Q: The target is DnaJ homolog subfamily B member 9 from Artemia franciscana, possibly just one domain of it.

Target sequence: MLNEEEPDYYEVLGVEPKADVKLIRAAYYRLAQTFHPDKNSSINSDQFQRISKAYTALSDPSLRAAYDSRRFLRITADSFLDKISLSEFEERELKLFYYSCRCGGLFQLGPIDDSDLQSSVVVNCDSCSIQILVEP

Starting binder sequence: SYLERRLEIALAQARELRAYLKRRIAAEGTPDPFLEFLLAIIEHQISVIKEDLENFEEVSDEDIVDNIELFEEFRDYVIDYLENN

A model of the two together, with the target as the first chain:
């Protein structure tokens, strides 16, 4: 669902995405108590860093809001690619085509040569990880 | 009130535990990431308990009790850890 660089922090803490900060805090404190160096000495450092990173991201309202937006976008991208017709793009100078991403970035295609778009092509947003399928 | 007194006691205990952790960290020859991790949690619990005291009339009794009990569980864990390590 999420990549190695940003795992699903709710799964890391064992809470639901709708959990309030009180439940997130309780989960963090109780998970910390499961780390006993005598029992799990070889992997403890990675484990508590993992839960600390999740808590840092989810405990602050601004960081959590940003994380939830990225999580939503990644979950929906994994389901399917949105299909956008080239006719919905705004053509600008030099045969460049632009389409606004919901994240505030842009999808850019072109210059389209004499051969016109003959088949669907995947285009990435310039600002986030969203991909779309551009159809002729 | 009873809950307000419990918060005051919890805060005093949390501050004492923080001081003990800081002394233990200072006594180590090299940085210990796990002790730093425990200290960070205690610092956060101190902040939560202080906020409950400052806003005592506005915070529900249930939330206050939950915060105290979360601290007491963690306190007992840290004391046990420090006594055996």
């Amino acid at each position: 669902m999420l990549n190695e660089e940003e795992p699903d922090y709710y799964e890391v803490l064992g809470v639901e995405p709708k959990a309030d900060v009180k439940l997130i805090r309780a989960a963090y404190y109780r998970l910390a108590q499961t780390f006993h160096p005598d029992k799990n000495s070889s992997i403890n450092s990675d484990q508590f860093q993992r839960i600390s990173k999740a808590y840092t991201a989810l405990s602050d309202p601004s960081l959590r809001a940003a994380y939830d937006s990225r999580r939503f976008l990644r979950i929906t991208a994994d389901s399917f690619l949105d299909k956008i017709s080239l006719s919905e793009f705004e053509e600008r100078e030099l045969k460049l085509f632009y389409y606004s991403c919901r994240c505030g970035g842009l999808f850019q295609l072109g210059p389209i040569d004499d051969s016109d778009l003959q088949s669907s092509v995947v285009v990435n947003c310039d600002s986030c990880s969203i991909q779309i399928l551009v159809e002729p | 009130s009873y809950l307000e007194r419990r918060l005051e006691i919890a805060l005093a205990q949390a501050r004492e535990l923080r001081a003990y952790l800081k002394r233990r960290i200072a006594a180590e020859g090299t940085p210990d990431p796990f002790l730093e991790f425990l200290l960070a949690i205690i610092e956060h619990q101190i902040s939560v308990i202080k906020e409950d005291l400052e806003n005592f009339e506005e915070v529900s009794d249930e939330d206050i009790v939950d915060n105290i009990e979360l601290f007491e569980e963690f306190r007992d864990y840290v004391i046990d850890y420090l006594e055996n390590n």

How does this 85-residue minibinder sit on the target?

A: The helical binder has no reliably predicted placement, so there are no starting contacts to describe. All structures and outcomes here come from computation, and remain unverified by experiment. Each trial is compared with the parent sequence, meaning the best design so far.

Q: The first trial makes F34N in the binder's second helix and E73V in its third. What happens?

A: Predicted binding is reduced. An aromatic ring gives way to a small polar amide, and an acid to a branched hydrophobic group. Neither version settles on the target, so contacts cannot explain the decline.

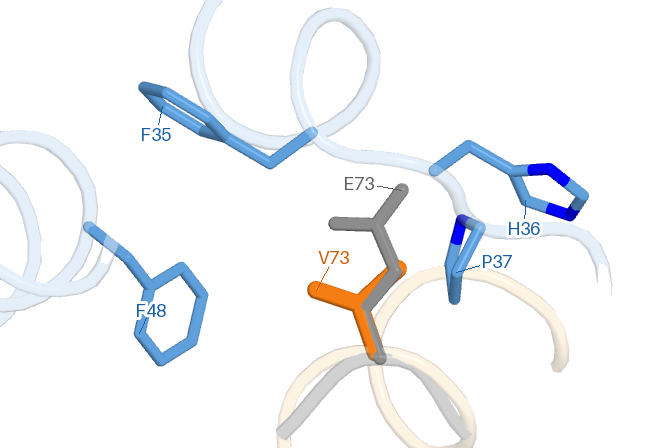
E73V near target F35, H36, P37 and F48, with the old binder overlaid on the new pose, the old side chain gray, the new one orange and target residues blue. In every panel, a dashed line is a polar contact in that particular model; only those that persist from model to model count as bonds in the text.

Q: What about D63Y with E73D, both in the third helix?

A: This pair is predicted to diminish binding. It replaces one negative charge with a bulky ring and draws another closer to the backbone. The binder's position remains uncertain.

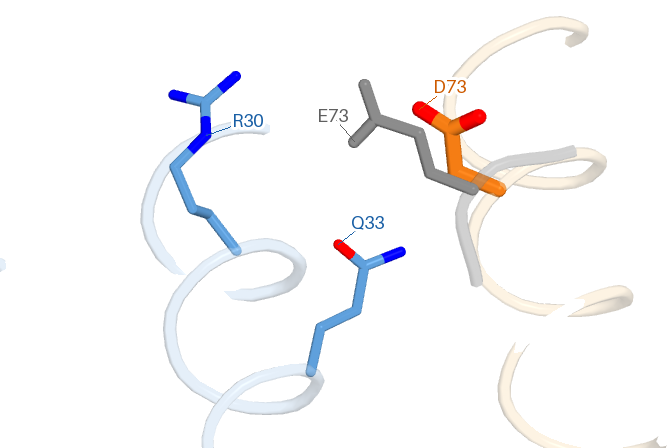
E73D with target R30 and Q33.

Q: And F34W with E73P?

A: Predicted binding is reduced, again without a dependable placement. Tryptophan enlarges the ring at 34, while proline lacks the backbone NH that a helix needs for hydrogen bonding. Disruption of the third helix is plausible, and could mask whatever tryptophan does.

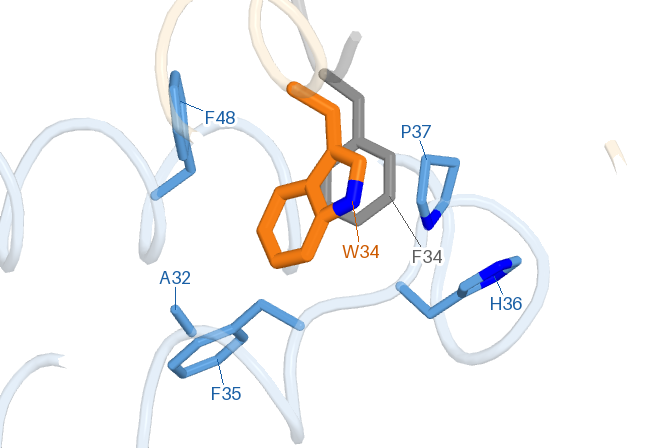
F34W with target A32, F35, H36, P37 and F48.

Q: How do E62Q and L70F fare?

A: These third-helix substitutions are predicted to diminish binding. Glutamine removes a charge while keeping the length, and phenylalanine adds rigid bulk, but no defined interface emerges against which to judge either.

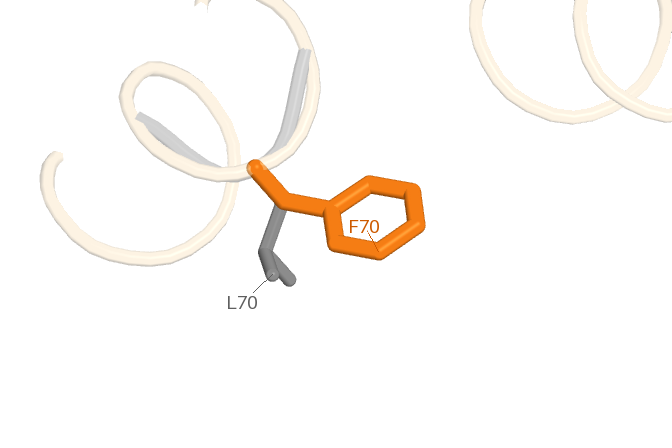
L70F, with the old binder overlaid on the new pose and no target residue close enough to draw.

Q: What comes of D66Q and F74L in the same helix?

A: Predicted binding is reduced. The binder gives up an acid at 66 and an aromatic ring at 74, and its placement stays unresolved.

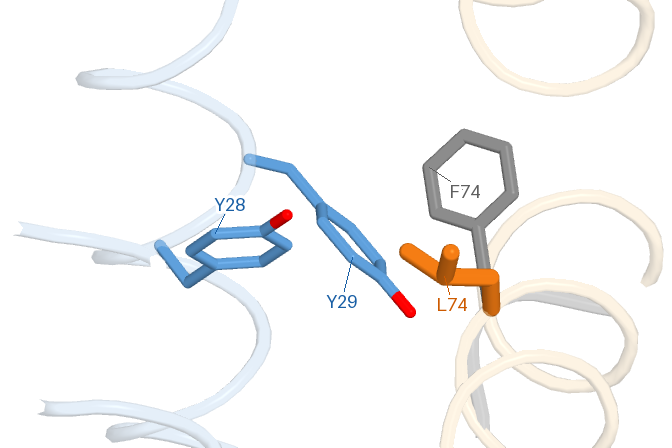
F74L near target Y28 and Y29, with the old binder overlaid on the new pose.

Q: Suppose the second helix takes F37I and the third takes L70V?

A: That is predicted to diminish binding. Both new side chains are smaller and branch next to the backbone, which generally suits helices less well. With no settled pose, that explanation is only a possibility.

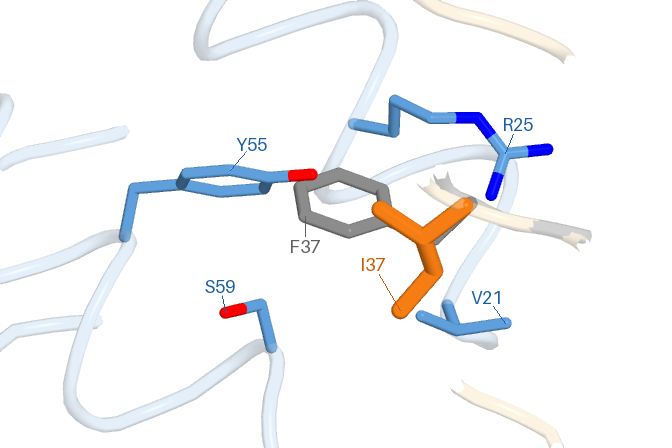
F37I near target V21, R25, Y55 and S59, with the old binder overlaid on the new pose.

Q: What do D66S and E73S do?

A: With these serines, predicted binding is reduced. The third helix loses negative charge and side-chain reach, and the binder still finds no clear site.

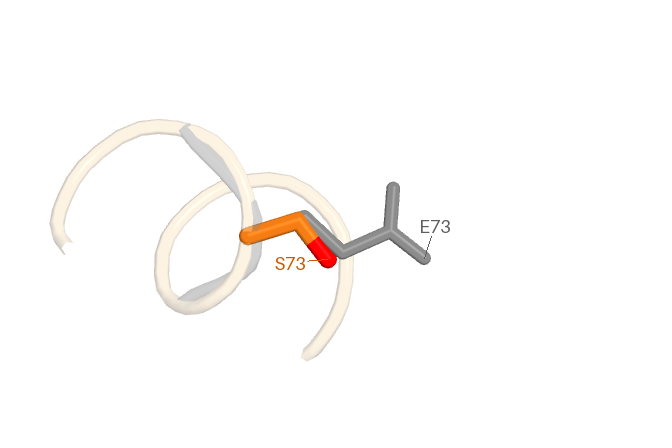
E73S, with the old binder overlaid on the new pose and no target residue close enough to draw.

Q: And P33Y with Q45L, in the second helix?

A: The combination is predicted to diminish binding. Tyrosine replaces a rigid proline, and leucine replaces a polar amide. The added hydrophobic surface does not yield a trustworthy pose.

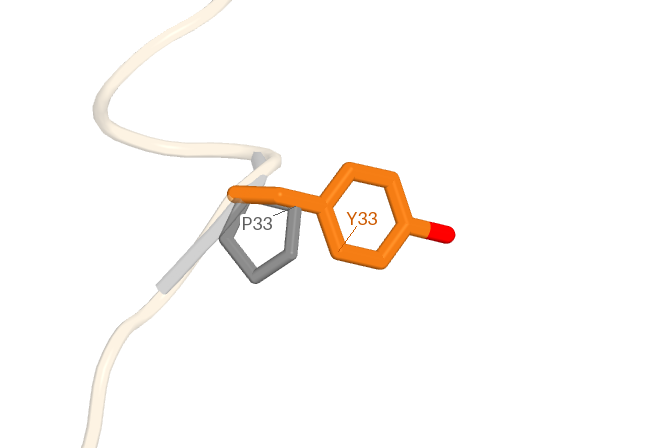
P33Y, with the old binder overlaid on the new pose and no target residue close enough to draw.

Q: What does F37Y do alone?

A: Predicted binding is reduced. The only difference is a hydroxyl on the ring, which can be costly to bury without a partner, though there are no reliable contacts to show whether that applies.

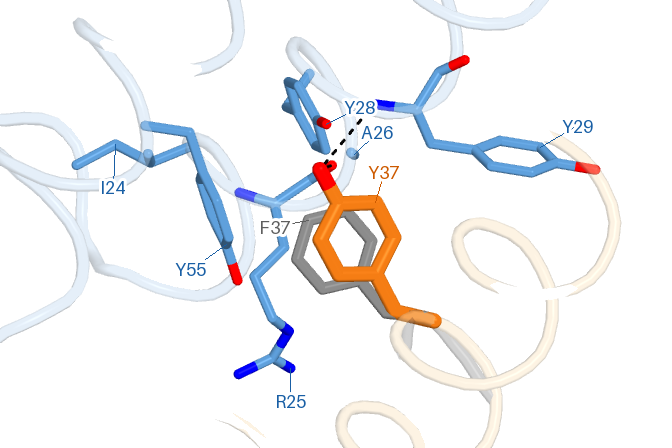
F37Y near target I24, R25, A26, Y28, Y29 and Y55, with the old binder overlaid on the new pose.

Q: How about F37M with I41Y?

A: Together they are predicted to diminish binding. Position 37 trades its ring for a flexible chain, and a ring appears one helical turn along. The placement is still in doubt, so the parent sequence remains the starting design.

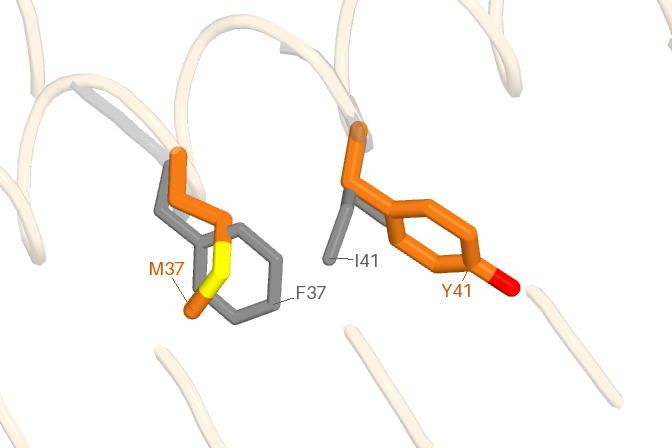
F37M and I41Y, with the old binder overlaid on the new pose and no target residue close enough to draw.

Q: What does F34Y do alone?

A: Predicted binding is greatly improved. The binder now takes a defined position, with its Y34 resting against target A32, F35, H36 and P37 and hydrogen bonding to the backbone of A32. Tyrosine probably succeeds by keeping the ring for packing while placing a hydroxyl where the target offers a partner. Asparagine and tryptophan lack that geometry, although their trials also changed position 73. F34Y enters the parent sequence.

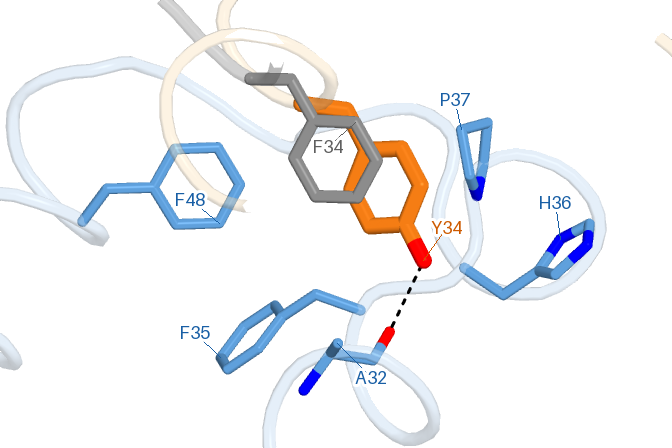
F34Y with target A32, F35, H36, P37 and F48.

Q: What follows from H44D in the second helix and V78A in the third?

A: The pair is predicted to boost binding greatly. Binder H44 hydrogen bonds to target Y29 and Y55 and lies against Y55. D44 keeps all of this and also packs against Y29. A compact carboxylate is a good acceptor for tyrosine hydroxyls, and may suit the positive charge of nearby target R25.

Position 78 has no persistent target contact before or after, but alanine could help by favoring the helix. The gain cannot be divided between the substitutions, and both are carried forward.

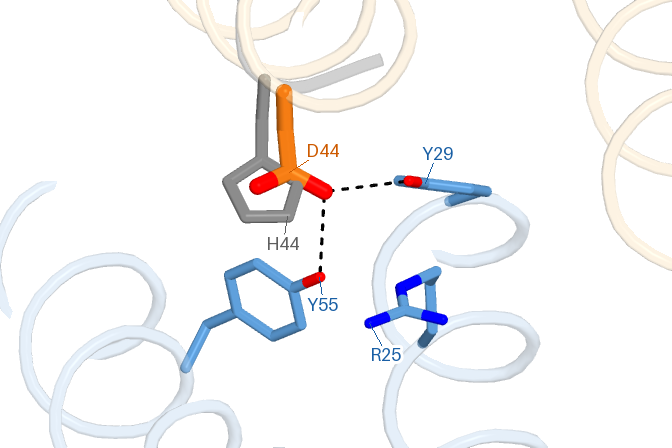
H44D with target R25, Y29 and Y55.

Q: What about Q45V and V48W, further along the second helix?

A: Predicted binding is sharply reduced. Locally little seems amiss: V45 touches target Y29 as Q45 does, and W48 keeps the contact V48 makes with target R25 while adding a hydrogen bond to Y29.

Elsewhere, however, the interface shifts. Binder F37 loses target I43, binder A40 loses target F48, and binder D44 stops packing against Y29. Binder P33 and Y34 pick up F48, and binder L70 meets R25. The large tryptophan may push the helix out of its fit, though valine at 45 could also contribute. Neither is kept.

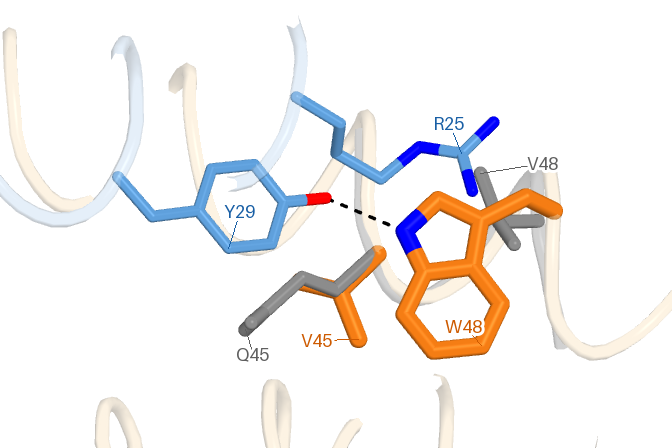
V48W and Q45V with target R25 and Y29.

Q: How does D66H fare?

A: Predicted binding is essentially unchanged. Binder D66 forms a salt bridge with target K22, whereas histidine simply rests against that lysine. Meanwhile binder D44 gains a salt bridge with target R25, which may compensate. The charge at 66 appears dispensable in this setting, but the parent sequence keeps D66.

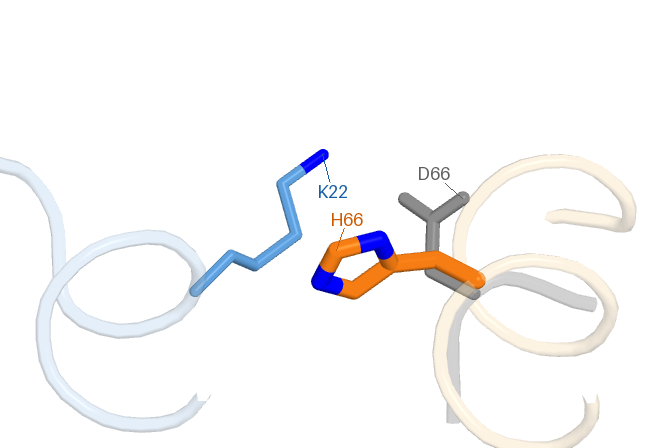
D66H with target K22.

Q: And E73D with Y77L, in the third helix?

A: Predicted binding stays about the same. Binder E73 forms a salt bridge with target R30 and a hydrogen bond with Q33, and the shorter aspartate holds neither. L77 still lies against target A32, Q33 and H36, but lacks the tyrosine's hydrogen bond to the A32 backbone. Binder F74 gains contact with A32, while binder Y81 loses H36.

Repacking may offset the losses, or these polar contacts may add little, since they compete with water. The parent sequence stays as it is.

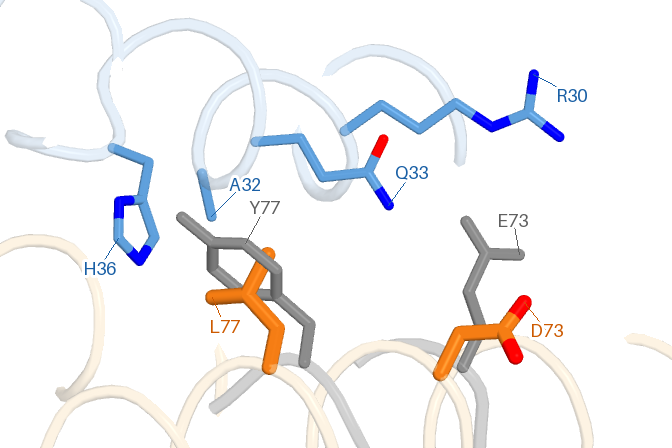
Y77L and E73D with target R30, A32, Q33 and H36.

Q: What happens with T30R, in a binder loop, and D76A, in the third helix?

A: These are predicted to boost binding. Neither position touches the target consistently, before or after, so contacts do not explain the gain. Alanine favors helices more than aspartate does, and both substitutions make the acidic binder less negative, so an indirect effect is possible. Both join the parent sequence.

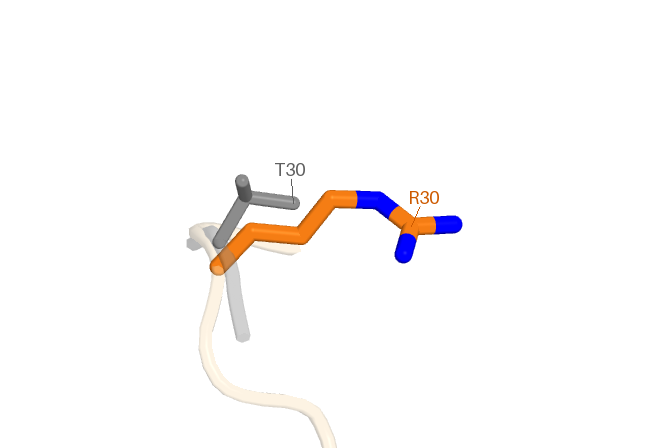
Binder T30R, with no target residue close enough to draw.

Q: What about D44H with D66V?

A: Predicted binding is greatly reduced, and the binder no longer has a reliable placement. In the parent sequence, D44 hydrogen bonds to and packs against target Y29 and Y55, while D66 pairs with target K22. Losing both acids may weaken attraction to the basic patch around K22 and R25, and valine may also strain the third helix. Histidine at 44 allows a defined pose in an earlier design, so it cannot be assumed to cause the collapse alone. Both substitutions are dropped.

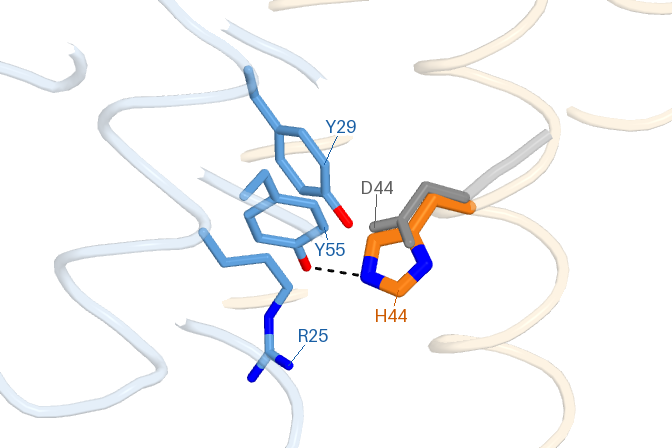
D44H with target R25, Y29 and Y55.

Q: Which design is best overall?

A: It carries T30R, F34Y, H44D, D76A and V78A. Predicted binding is greatly improved over the start, and the modelled interface is well defined.

Final binder sequence: SYLERRLEIALAQARELRAYLKRRIAAEGRPDPYLEFLLAIIEDQISVIKEDLENFEEVSDEDIVDNIELFEEFRAYAIDYLENN

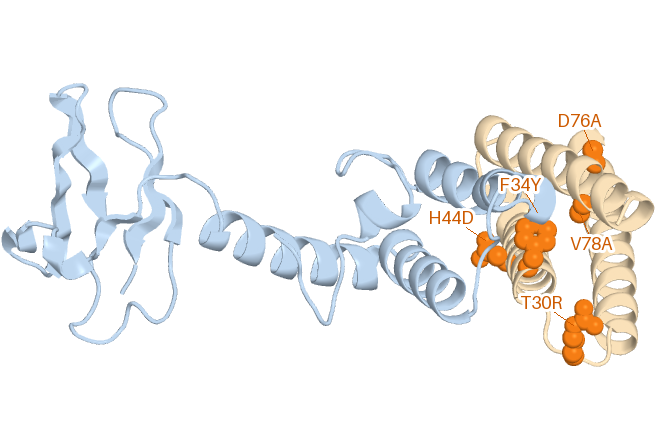
The whole final complex, with the target pale blue, the binder pale orange and side chains that differ from the start shown as orange spheres.

Q: What does this target want from a binder?

A: The predictions favor a largely hydrophobic second-helix face with well-placed polar groups. Tyrosine at binder 34 has the clearest support, packing by target F35, H36 and P37 and bonding to the A32 backbone. Phenylalanine at 37 sits among target Y28, L31, A32, I43, F48 and I51, flanked by binder P33, A40 and I41. Aspartate is favored at 44, facing target Y29 and Y55, though its evidence comes from paired substitutions.

On the third helix, binder L70 meets target A26 and Y29, and binder Y77 and Y81 lie against target H36. Acids at 63 and 66 complement target K22, and glutamate at 73 reaches target R30. This side looks more tolerant, accepting histidine at 66, or aspartate at 73 with leucine at 77. Alanines at 76 and 78 and arginine at binder 30 accompany predicted gains without steady target contact.

The predictions argue against replacing F37, combining bulk at 48 with valine at 45, or removing the acids at 44 and 66 together. They favor preserving the fit of the whole helix over adding a hydrogen bond that disturbs it.